# Designing a minibinder against a Savagea macro domain

An arginine on a surface loop marks this site on a macro domain-containing protein from Savagea. Its charged tip can pair with acids, while its long stem offers a surface for nonpolar groups. A target strand and helix lie nearby. The binder is a largely helical, 93-residue miniprotein. All structures here are computed, so every effect on binding is a prediction, not a measurement.

Target: MIEYVNLDIFKSKADAIVNPVNTVGVMGAGLAKLFAERYPKMEKEYVQLCEDGKLRVGMLHWYESDDYWLVNFPTKAHYENLSKLAYIEAGLKTFVATYKNYPIESISFPQLGSGLGGLVWEDVRQLMERYLQDLPLHIYIHVPPFHDA

Starting binder: QLFINNNVVPFGDKEQDRISKVVERLYEEEGEEPEDLEEYIDEYFIALFLLAIENPEELKKILKDEDKLYEYLKSDEFEEMFDEFFGEDEDDQ

Computed backbone of the complex, before any changes:
Amino acid sequence: MIEYVNLDIFKSKADAIVNPVNTVGVMGAGLAKLFAERYPKMEKEYVQLCEDGKLRVGMLHWYESDDYWLVNFPTKAHYENLSKLAYIEAGLKTFVATYKNYPIESISFPQLGSGLGGLVWEDVRQLMERYLQDLPLHIYIHVPPFHDA
Amino acid sequence: QLFINNNVVPFGDKEQDRISKVVERLYEEEGEEPEDLEEYIDEYFIALFLLAIENPEELKKILKDEDKLYEYLKSDEFEEMFDEFFGEDEDDQ
């Protein structure tokens, strides 16, 4: 079941929260920078995976922090590149195939690829609903305006 | 086998090297456009990763050697799948 919320993702009550990343190992801007500031041990692991070529677009990096499962979701290969719908779709296919390996009943997504990634939100939204709406999870999609912003 | 520390890792080091090598060969053979080699390689990794999710046994057969991988990546089957995913946004057919 999908619920759209105006809440800051770091105030989510979900079991997991999604962090949009690149695959060169830089959480330098936007939401990813905020994740790096809050979860430095997660950032270190993400950097190692990127350096080893073990995190590519379509793959997901799951990390158990003290408060959430963090899901690093590559939406572009390099921070200077734009996102593509195919990159989002690949990651969503992987999520559907693999989420049961993790002990979650709920997850929060940001607007994937539509901010700094340059994708039109309505296109991304339709894609997310296609893959997520029938999952036996409580899905929160965090959209502006945010209350604490 | 597809997991490292509960993460999906569909290709080991040998498979990654083989994929990169074969895709670089394809890139050189095309000779048409100066494209970003990294993006070219990345899109092939995406397509092969999706095959691993949908049909892991078929992927294992394809990744056994360079010649099988090369033949598969040039096949009509792969090109159709690749174009469906990474083709033009608008209908150009």
């Amino acid at each position: 079941m999908i619920e759209y919320v105006n809440l800051d993702i770091f105030k989510s009550k979900a079991d997991a929260i999604v962090n949009p990343v690149n695959t060169v190992g830089v959480m330098g801007a936007g939401l990813a920078k905020l994740f790096a500031e809050r979860y430095p041990k997660m950032e270190k692991e993400y950097v190692q995976l990127c350096e080893d070529g073990k995190l590519r677009v379509g793959m997901l990096h799951w990390y158990e922090s003290d408060d959430y499962w963090l899901v690093n979701f590559p939406t572009k290969a390099h921070y200077e590149n734009l996102s593509k719908l195919a990159y989002i779709e690949a990651g969503l296919k992987t999520f559907v195939a693999t989420y049961k390996n993790y002990p979650i009943e709920s997850i929060s997504f940001p607007q994937l690829g539509s901010g700094l990634g340059g994708l039109v939100w309505e296109d991304v939204r339709q894609l997310m609903e296609r893959y997520l709406q029938d999952l036996p999870l409580h899905i929160y999609i965090h959209v502006p305006p945010f209350h604490d912003a | 086998q597809l997991f490292i520390n509960n993460n999906v890792v569909p290709f080991g080091d040998k498979e990654q090297d083989r994929i990169s090598k074969v895709v670089e060969r394809l890139y050189e053979e095309e000779g048409e456009e100066p494209e970003d080699l990294e993006e070219y390689i990345d899109e092939y990794f995406i397509a092969l990763f999706l095959l691993a999710i949908e049909n892991p046994e078929e992927l294992k057969k394809i990744l056994k050697d360079e010649d099988k991988l090369y033949e598969y990546l040039k096949s009509d089957e792969f090109e159709e799948m690749f174009d469906e995913f990474f083709g033009e946004d608008e209908d150009d057919q």

That arginine is the target's Arg56. Each step mutates the incumbent, the best design so far, and is compared with it.

## 1. Binder positions 13, 45 and 85

After Asp13→Gln + Phe45→Asp + Phe85→Ser, the binder is predicted to hold the target far more loosely than the incumbent does. Asp13 only grazes target Lys54, but Phe45 rests on target Arg56 and Phe85 on target Glu89 and Lys93. The variant has no reliable pose, perhaps because small polar groups cannot cover those long side chains as rings do.

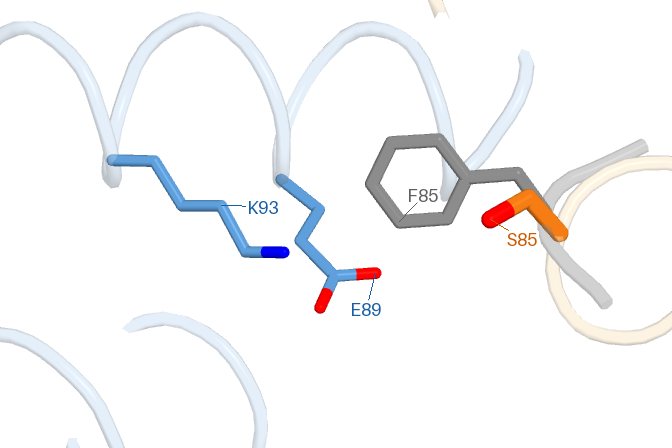
Phe85→Ser beside target Glu89 and Lys93, with the old side chain gray, the new one orange and target residues blue. Dashes in these pictures mark polar contacts in a single prediction; some don't hold up in repeat predictions, and the text doesn't count them.

## 2. Binder positions 16, 85 and 86

Taken together, Gln16→Trp + Phe85→Met + Phe86→Gln appear to disfavor predicted binding. Gln16 hydrogen-bonds to target Arg56, and the two phenylalanines lie against the target helix at Ala86, Glu89 and Lys93. The variant cannot be placed with confidence, so lost packing is only a possible cause.

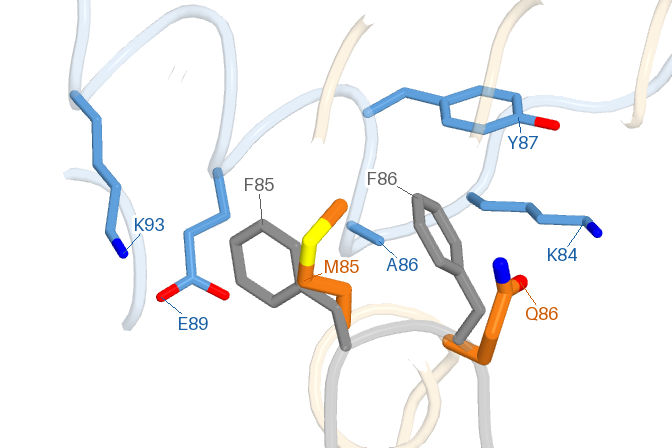
Phe85→Met + Phe86→Gln laid onto the earlier pose, near target Ala86, Glu89 and Lys93.

## 3. Binder positions 4, 43 and 85

Ile4→Ser + Glu43→Val + Phe85→His may render the binder far less potent, by prediction, than the incumbent. Serine offers less surface than Ile4 presents to target Lys54, valine cannot keep Glu43's salt bridge to target Lys84, and histidine is more polar than Phe85. No dependable pose shows which matters.

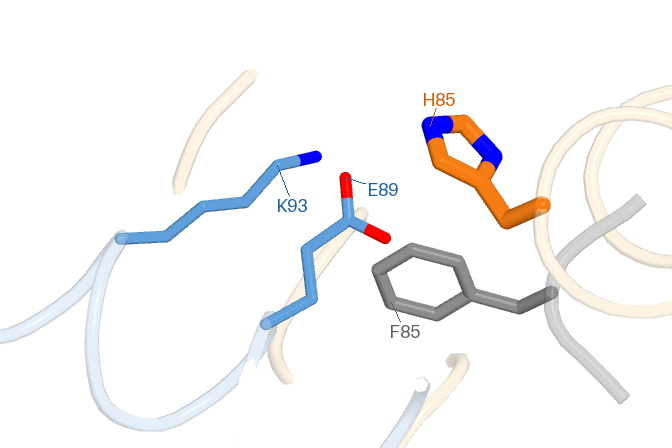
Phe85→His laid onto the earlier pose, beside target Glu89 and Lys93.

## 4. Binder positions 8, 45 and 54

For Val8→Ala + Phe45→Val + Glu54→Asp, the model expects binding to fall sharply. Each mutation shortens a contacting side chain: Val8 meets target Thr98, Phe45 covers target Arg56, and Glu54 pairs with target Lys93. Reach may matter even when chemical character is kept, though the variant's placement is uncertain.

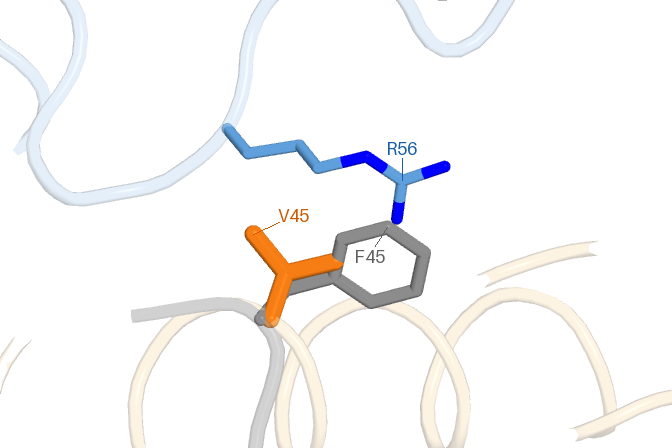
Phe45→Val beside target Arg56.

## 5. Binder positions 3, 42 and 45

After Phe3→Val + Asp42→Ser + Phe45→Tyr, the predicted grip is far looser. Phe3's ring against target Asn101 goes, as does the charge that pairs Asp42 with target Arg56. Again no pose is trustworthy. Even tyrosine fares badly at position 45, but always-changing companions leave that position's share of the losses unknown.

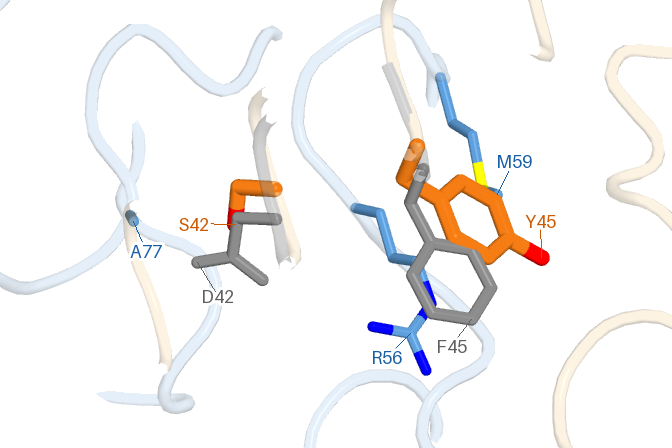
Phe45→Tyr + Asp42→Ser near target Arg56, Met59 and Ala77.

## 6. Binder positions 4, 16 and 54

As a set, Ile4→Leu + Gln16→Ile + Glu54→Asp appear to weaken modelled binding. Leucine is a mild change beside target Lys54, but isoleucine cannot make Gln16's hydrogen bond to target Arg56, and aspartate may fall short of target Lys93. The variant settles into no clear position.

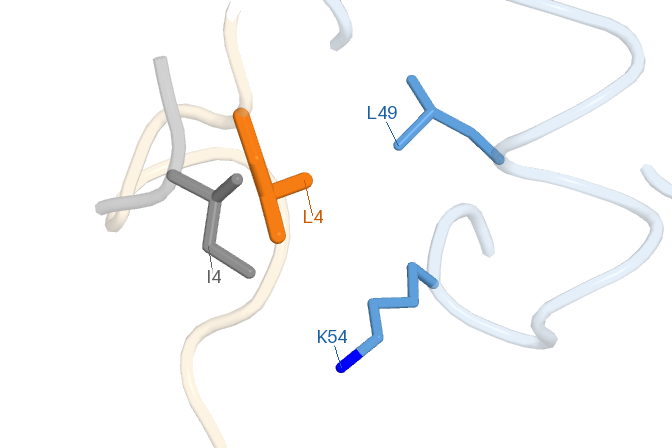
Ile4→Leu near target Leu49 and Lys54.

## 7. Binder positions 16, 42 and 53

Gln16→Arg + Asp42→Ala + Ile53→Phe may leave the binder less potent in the model. Gln16 and Asp42 both engage target Arg56, so adding a positive charge while removing a negative one plausibly repels it. Ile53 only brushes target Thr94 and Ala97, and without a credible pose its replacement cannot be judged.

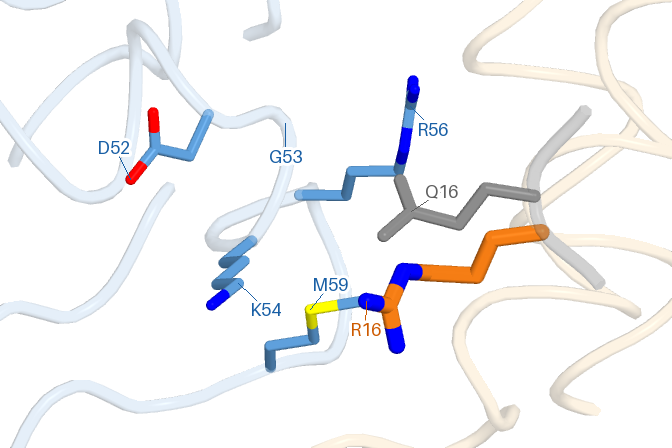
Gln16→Arg near target Asp52, Lys54, Arg56 and Met59.

## 8. Binder positions 46, 49 and 85

For Ile46→Ala + Phe49→Gln + Phe85→Val, binding is expected to fall. Ile46 sits against target Val57 and Tyr87, and Phe49 against target Gly58, Met59 and Thr94. Shrinking both along with Phe85 may remove too much nonpolar surface at once. The pose is unresolved, and the starting design remains the incumbent.

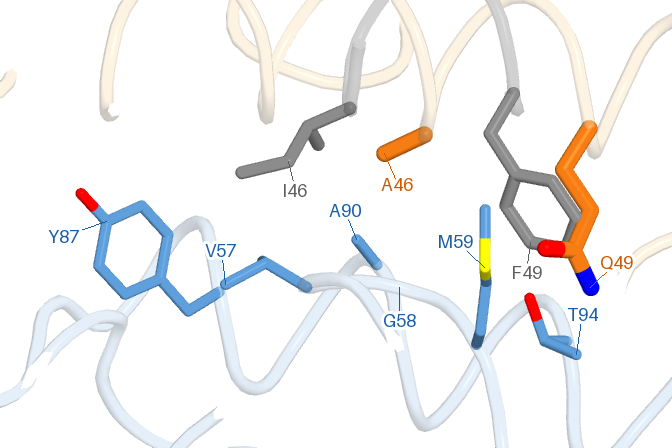
Phe49→Gln + Ile46→Ala near target Val57, Gly58, Met59, Tyr87 and Thr94.

## 9. Binder positions 38, 49 and 53

After Glu38→Asn + Phe49→Thr + Ile53→Phe, the binder is predicted to hold on more tightly, and all three mutations are carried forward. Thr49 keeps only target Gly58 from the old ring's contacts, while Phe53 reaches target Lys93, Val96 and Tyr131. Asn38 lightly touches target Arg56.

The pose shifts: binder Asn7 pairs backbone to backbone with target Trp62, while binder Glu39 and Glu43 lose their salt bridges to target Lys84. Moving bulk one turn along the binder's helix may improve the fit, but Phe53 also appears in step 7's weaker variant and cannot take sole credit.

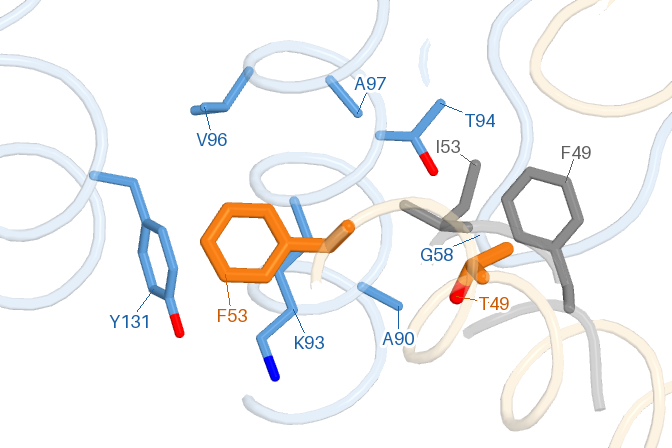
Phe49→Thr + Ile53→Phe near target Gly58, Lys93, Val96 and Tyr131.

## 10. Binder positions 9, 46 and 58

Taken together, Val9→Ser + Ile46→Ala + Glu58→Leu appear to favor predicted binding strongly, and this variant becomes the incumbent. Val9 had paired with target Leu60's backbone and nestled against target Thr94, Thr98 and Tyr102. The pose moves again, leaving Ser9 on target Met59 while binder Val8 takes over the backbone pairing. The strand seems to slip by one residue into a better register.

Ala46 still touches target Val57 and Tyr87, suggesting that a methyl group suffices in this pose, despite its part in step 8. Position 58 makes no lasting target contact before or after.

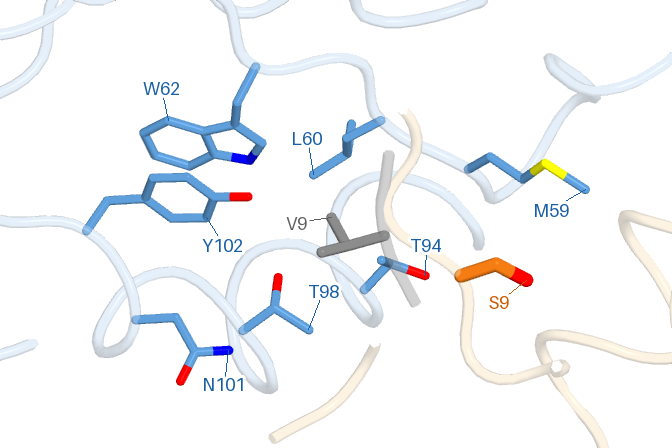
Val9→Ser near target Met59, Leu60, Thr98 and Tyr102.

## 11. Binder positions 13, 43 and 46

Asp13→Asn + Glu43→Gln + Ala46→Leu may make the binder far less potent, according to the model. Asn13 keeps a hydrogen bond to target Lys54 but loses the salt bridge. Gln43 gives up both the bridge to target Lys84 and contact with target Tyr87. Leu46 additionally reaches target Ala86, yet binder Asp42, Thr49 and Leu50 all lose contacts, as though the larger side chain props the helix away.

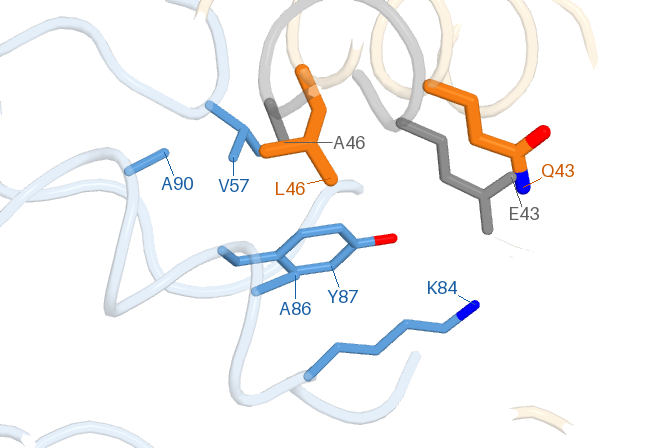
Ala46→Leu + Glu43→Gln near target Val57, Lys84, Ala86 and Tyr87.

## 12. Binder positions 8, 17 and 54

For Val8→Ala + Asp17→Tyr + Glu54→Ser, the model expects binding to drop. Ala8 keeps the backbone bond to target Leu60, but of valine's packing against target Leu60, Trp62, Thr98 and Tyr102, only Thr98 remains. Salt bridges from binder Asp17 and Asp13 to target Lys54 vanish, as does Glu54's to target Lys93. An underfilled pocket and lost charge pairs could both contribute.

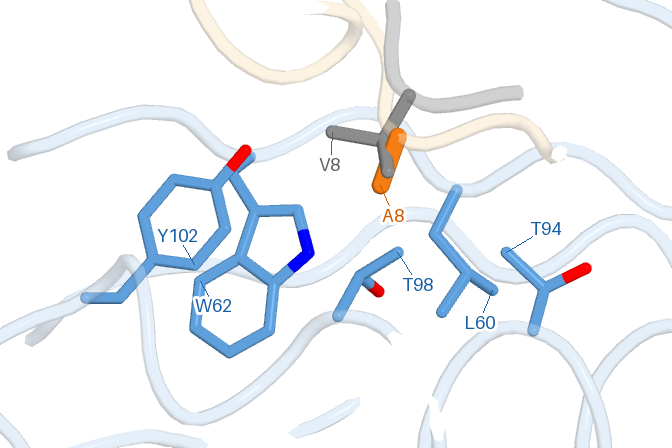
Val8→Ala among target Leu60, Trp62, Thr98 and Tyr102.

## 13. Binder positions 41, 46 and 85

After Ile41→Val + Ala46→Pro + Phe85→Gln, the predicted hold is much looser. The mutated positions keep their contacts: 41 with target Arg56, 46 with target Val57 and Tyr87, and 85 faintly with target Ala86. Elsewhere, binder Asn6 gains a backbone bond to target Trp62, while binder Asn7 and Asp13 lose interactions with target Lys54. These changes hardly explain so large a drop. Proline, lacking a backbone NH, may strain the helix.

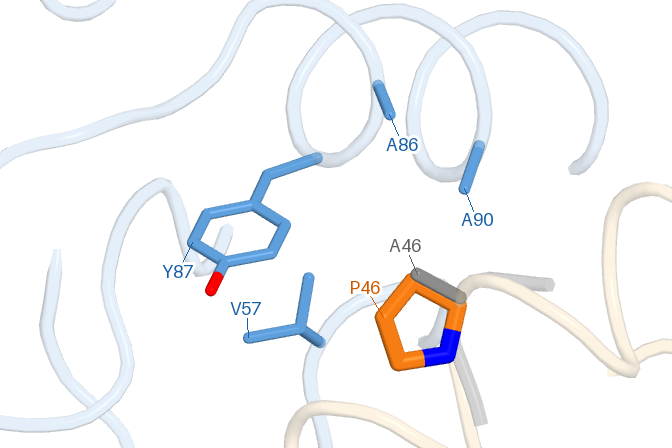
Ala46→Pro near target Val57, Ala86, Tyr87 and Ala90.

## 14. Binder positions 6, 39 and 41

In combination, Asn6→Tyr + Glu39→Met + Ile41→Asp appear to disfavor modelled binding heavily, and no convincing pose emerges. Asn6 skims the target strand from Leu60 to Trp62, where tyrosine may be too bulky. Glu39 leans on target Ala77 and Ile41 on target Arg56. Aspartate could attract that arginine but lacks isoleucine's nonpolar surface.

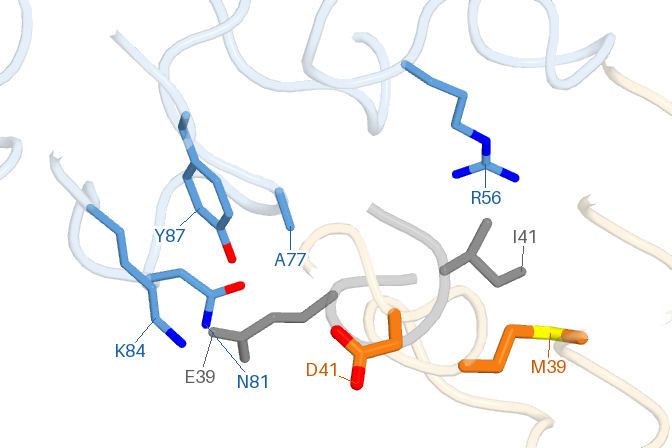
Glu39→Met + Ile41→Asp laid onto the earlier pose, near target Arg56, Ala77 and Lys84.

## 15. Binder positions 6, 7 and 13

Asn6→Gly + Asn7→Val + Asp13→Glu may render the binder more potent in prediction, and the variant becomes the incumbent. Gly6 forms a backbone hydrogen bond with target Trp62, perhaps because the strand can approach more closely. Val7 trades asparagine's hydrogen bond to target Lys54 for a nonpolar patch of target Leu49, Leu55 and Met59.

Binder Phe3 also gains contact with target Asn101 and Tyr102, and binder Asn5 with target Tyr63. These gains seem to outweigh the lost salt bridge to target Lys54, which Glu13 only grazes.

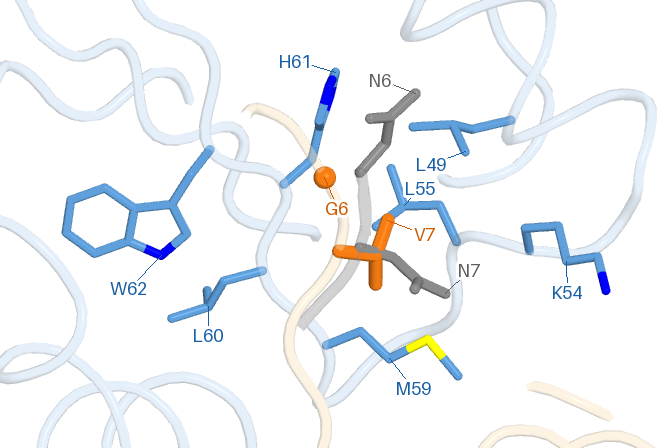
Asn7→Val + Asn6→Gly near target Leu49, Leu55, Met59 and Trp62.

## 16. Binder positions 3, 7 and 36

For Phe3→Leu + Val7→Tyr + Asp36→Pro, binding is expected to decline. Leu3 keeps target Asn101, Tyr102 and Pro103 but misses target Trp69, which the ring reaches. Tyr7 touches target Lys54 in place of Leu55, suggesting that it fits the patch less snugly than valine. Position 36 stays clear of the target.

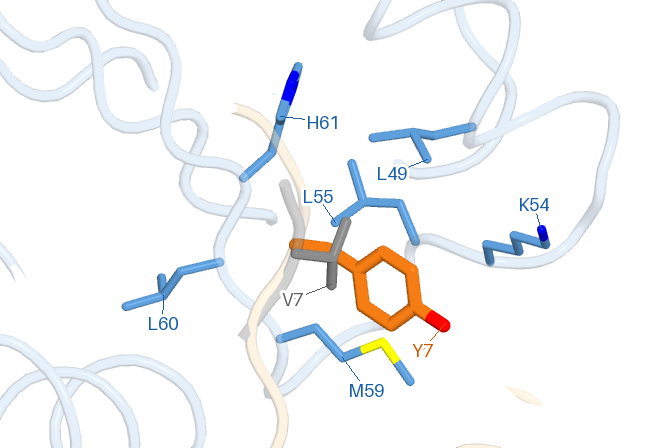
Val7→Tyr near target Leu49, Lys54, Leu55 and Met59.

## 17. Binder positions 3, 8 and 38

After Phe3→Ile + Val8→Ile + Asn38→Asp, the binder is predicted to hold on more loosely. Ile3 merely brushes target Asn101 and Tyr102. Ile8 keeps its backbone bond but exchanges target Trp62 and Tyr102 for Asn101. Asp38 forms a salt bridge with target Arg56, yet loses asparagine's hydrogen bonds to target Thr23 and the Ala77 backbone. Binder Glu39 gains a bridge to target Lys84, while binder Asn5 loses target Tyr63 and Glu64. The new charge pairs apparently do not repay the poorer fit.

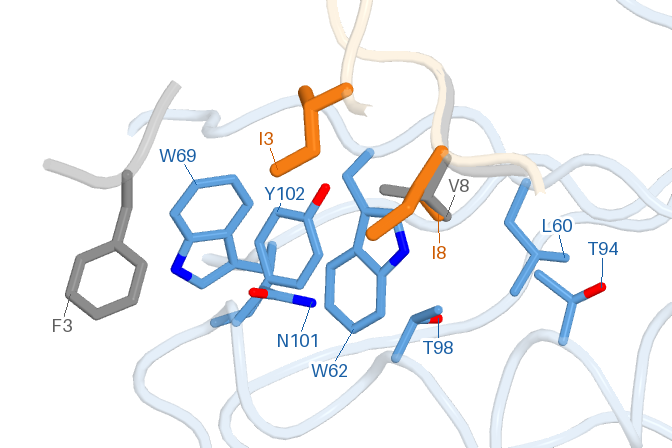
Val8→Ile + Phe3→Ile near target Leu60, Trp62, Trp69, Asn101 and Tyr102.

## 18. Binder positions 66, 80 and 86

Taken together, Glu66→Pro + Glu80→Lys + Phe86→Leu appear binding-neutral in the model, and the incumbent stays. Positions 66 and 80 have no persistent target contact. Leu86 loses target Lys84 but still covers target Ala86 and Tyr87, so an aromatic ring may be dispensable there.

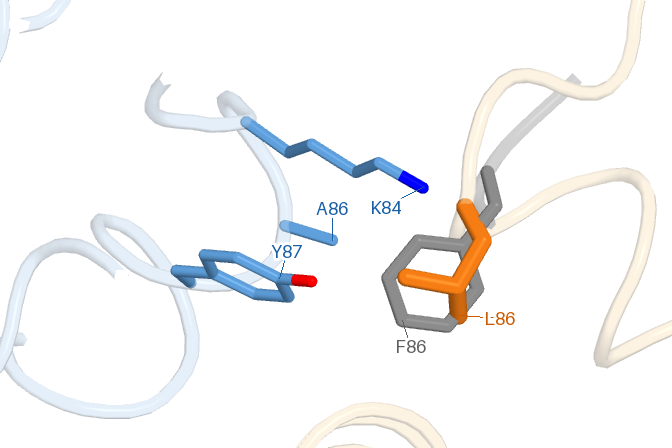
Phe86→Leu near target Lys84, Ala86 and Tyr87.

## What the target wants from a binder

The best design comes from step 15 and carries the mutations of steps 9, 10 and 15. It is predicted to bind far better than the start, with a confidently modelled interface.

Final binder: QLFINGVVSPFGEKEQDRISKVVERLYEEEGEEPEDLNEYIDEYFAALTLLAFENPELLKKILKDEDKLYEYLKSDEFEEMFDEFFGEDEDDQ

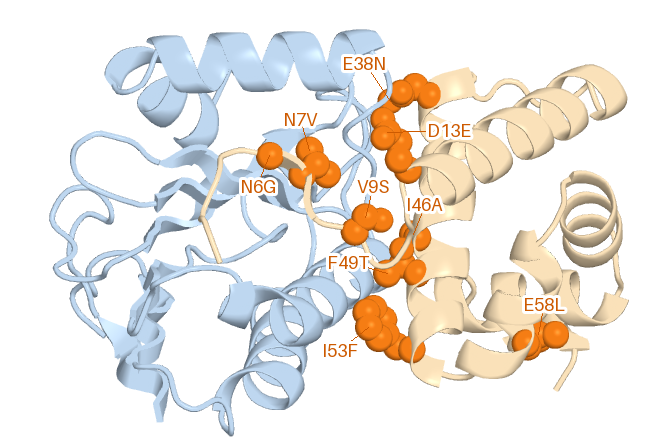
The final complex, with the target pale blue, the binder pale orange and side chains that differ from the start as orange spheres.

The predictions favor a short binder strand paired with the backbone of target Leu60 and Trp62. It works best with glycine at binder position 6 and compact valines at 7 and 8, facing target Leu49, Leu55 and Met59 on one side and target Thr98 and Tyr102 on the other. Binder Phe3 extends this surface to target Trp69.

Along the binder's second helix, they favor small residues at 46 and 49, then nonpolar Leu50 and Phe53 against the target helix around Lys93. Binder Ile41 and Phe45 cover target Arg56, while binder Asn38 and Asp42 hydrogen-bond to the neighboring target loops. Binder Glu43 and Glu54 supply acids for target Lys84 and Lys93, and position 86 accepts phenylalanine or leucine.

The predictions argue against leucine or proline at binder position 46, tyrosine at 6 or 7, replacing Phe3, Val8 or Phe45, and neutralizing the acids at 42, 43 and 54. Because every step changes several residues together, these preferences are inferences from combinations.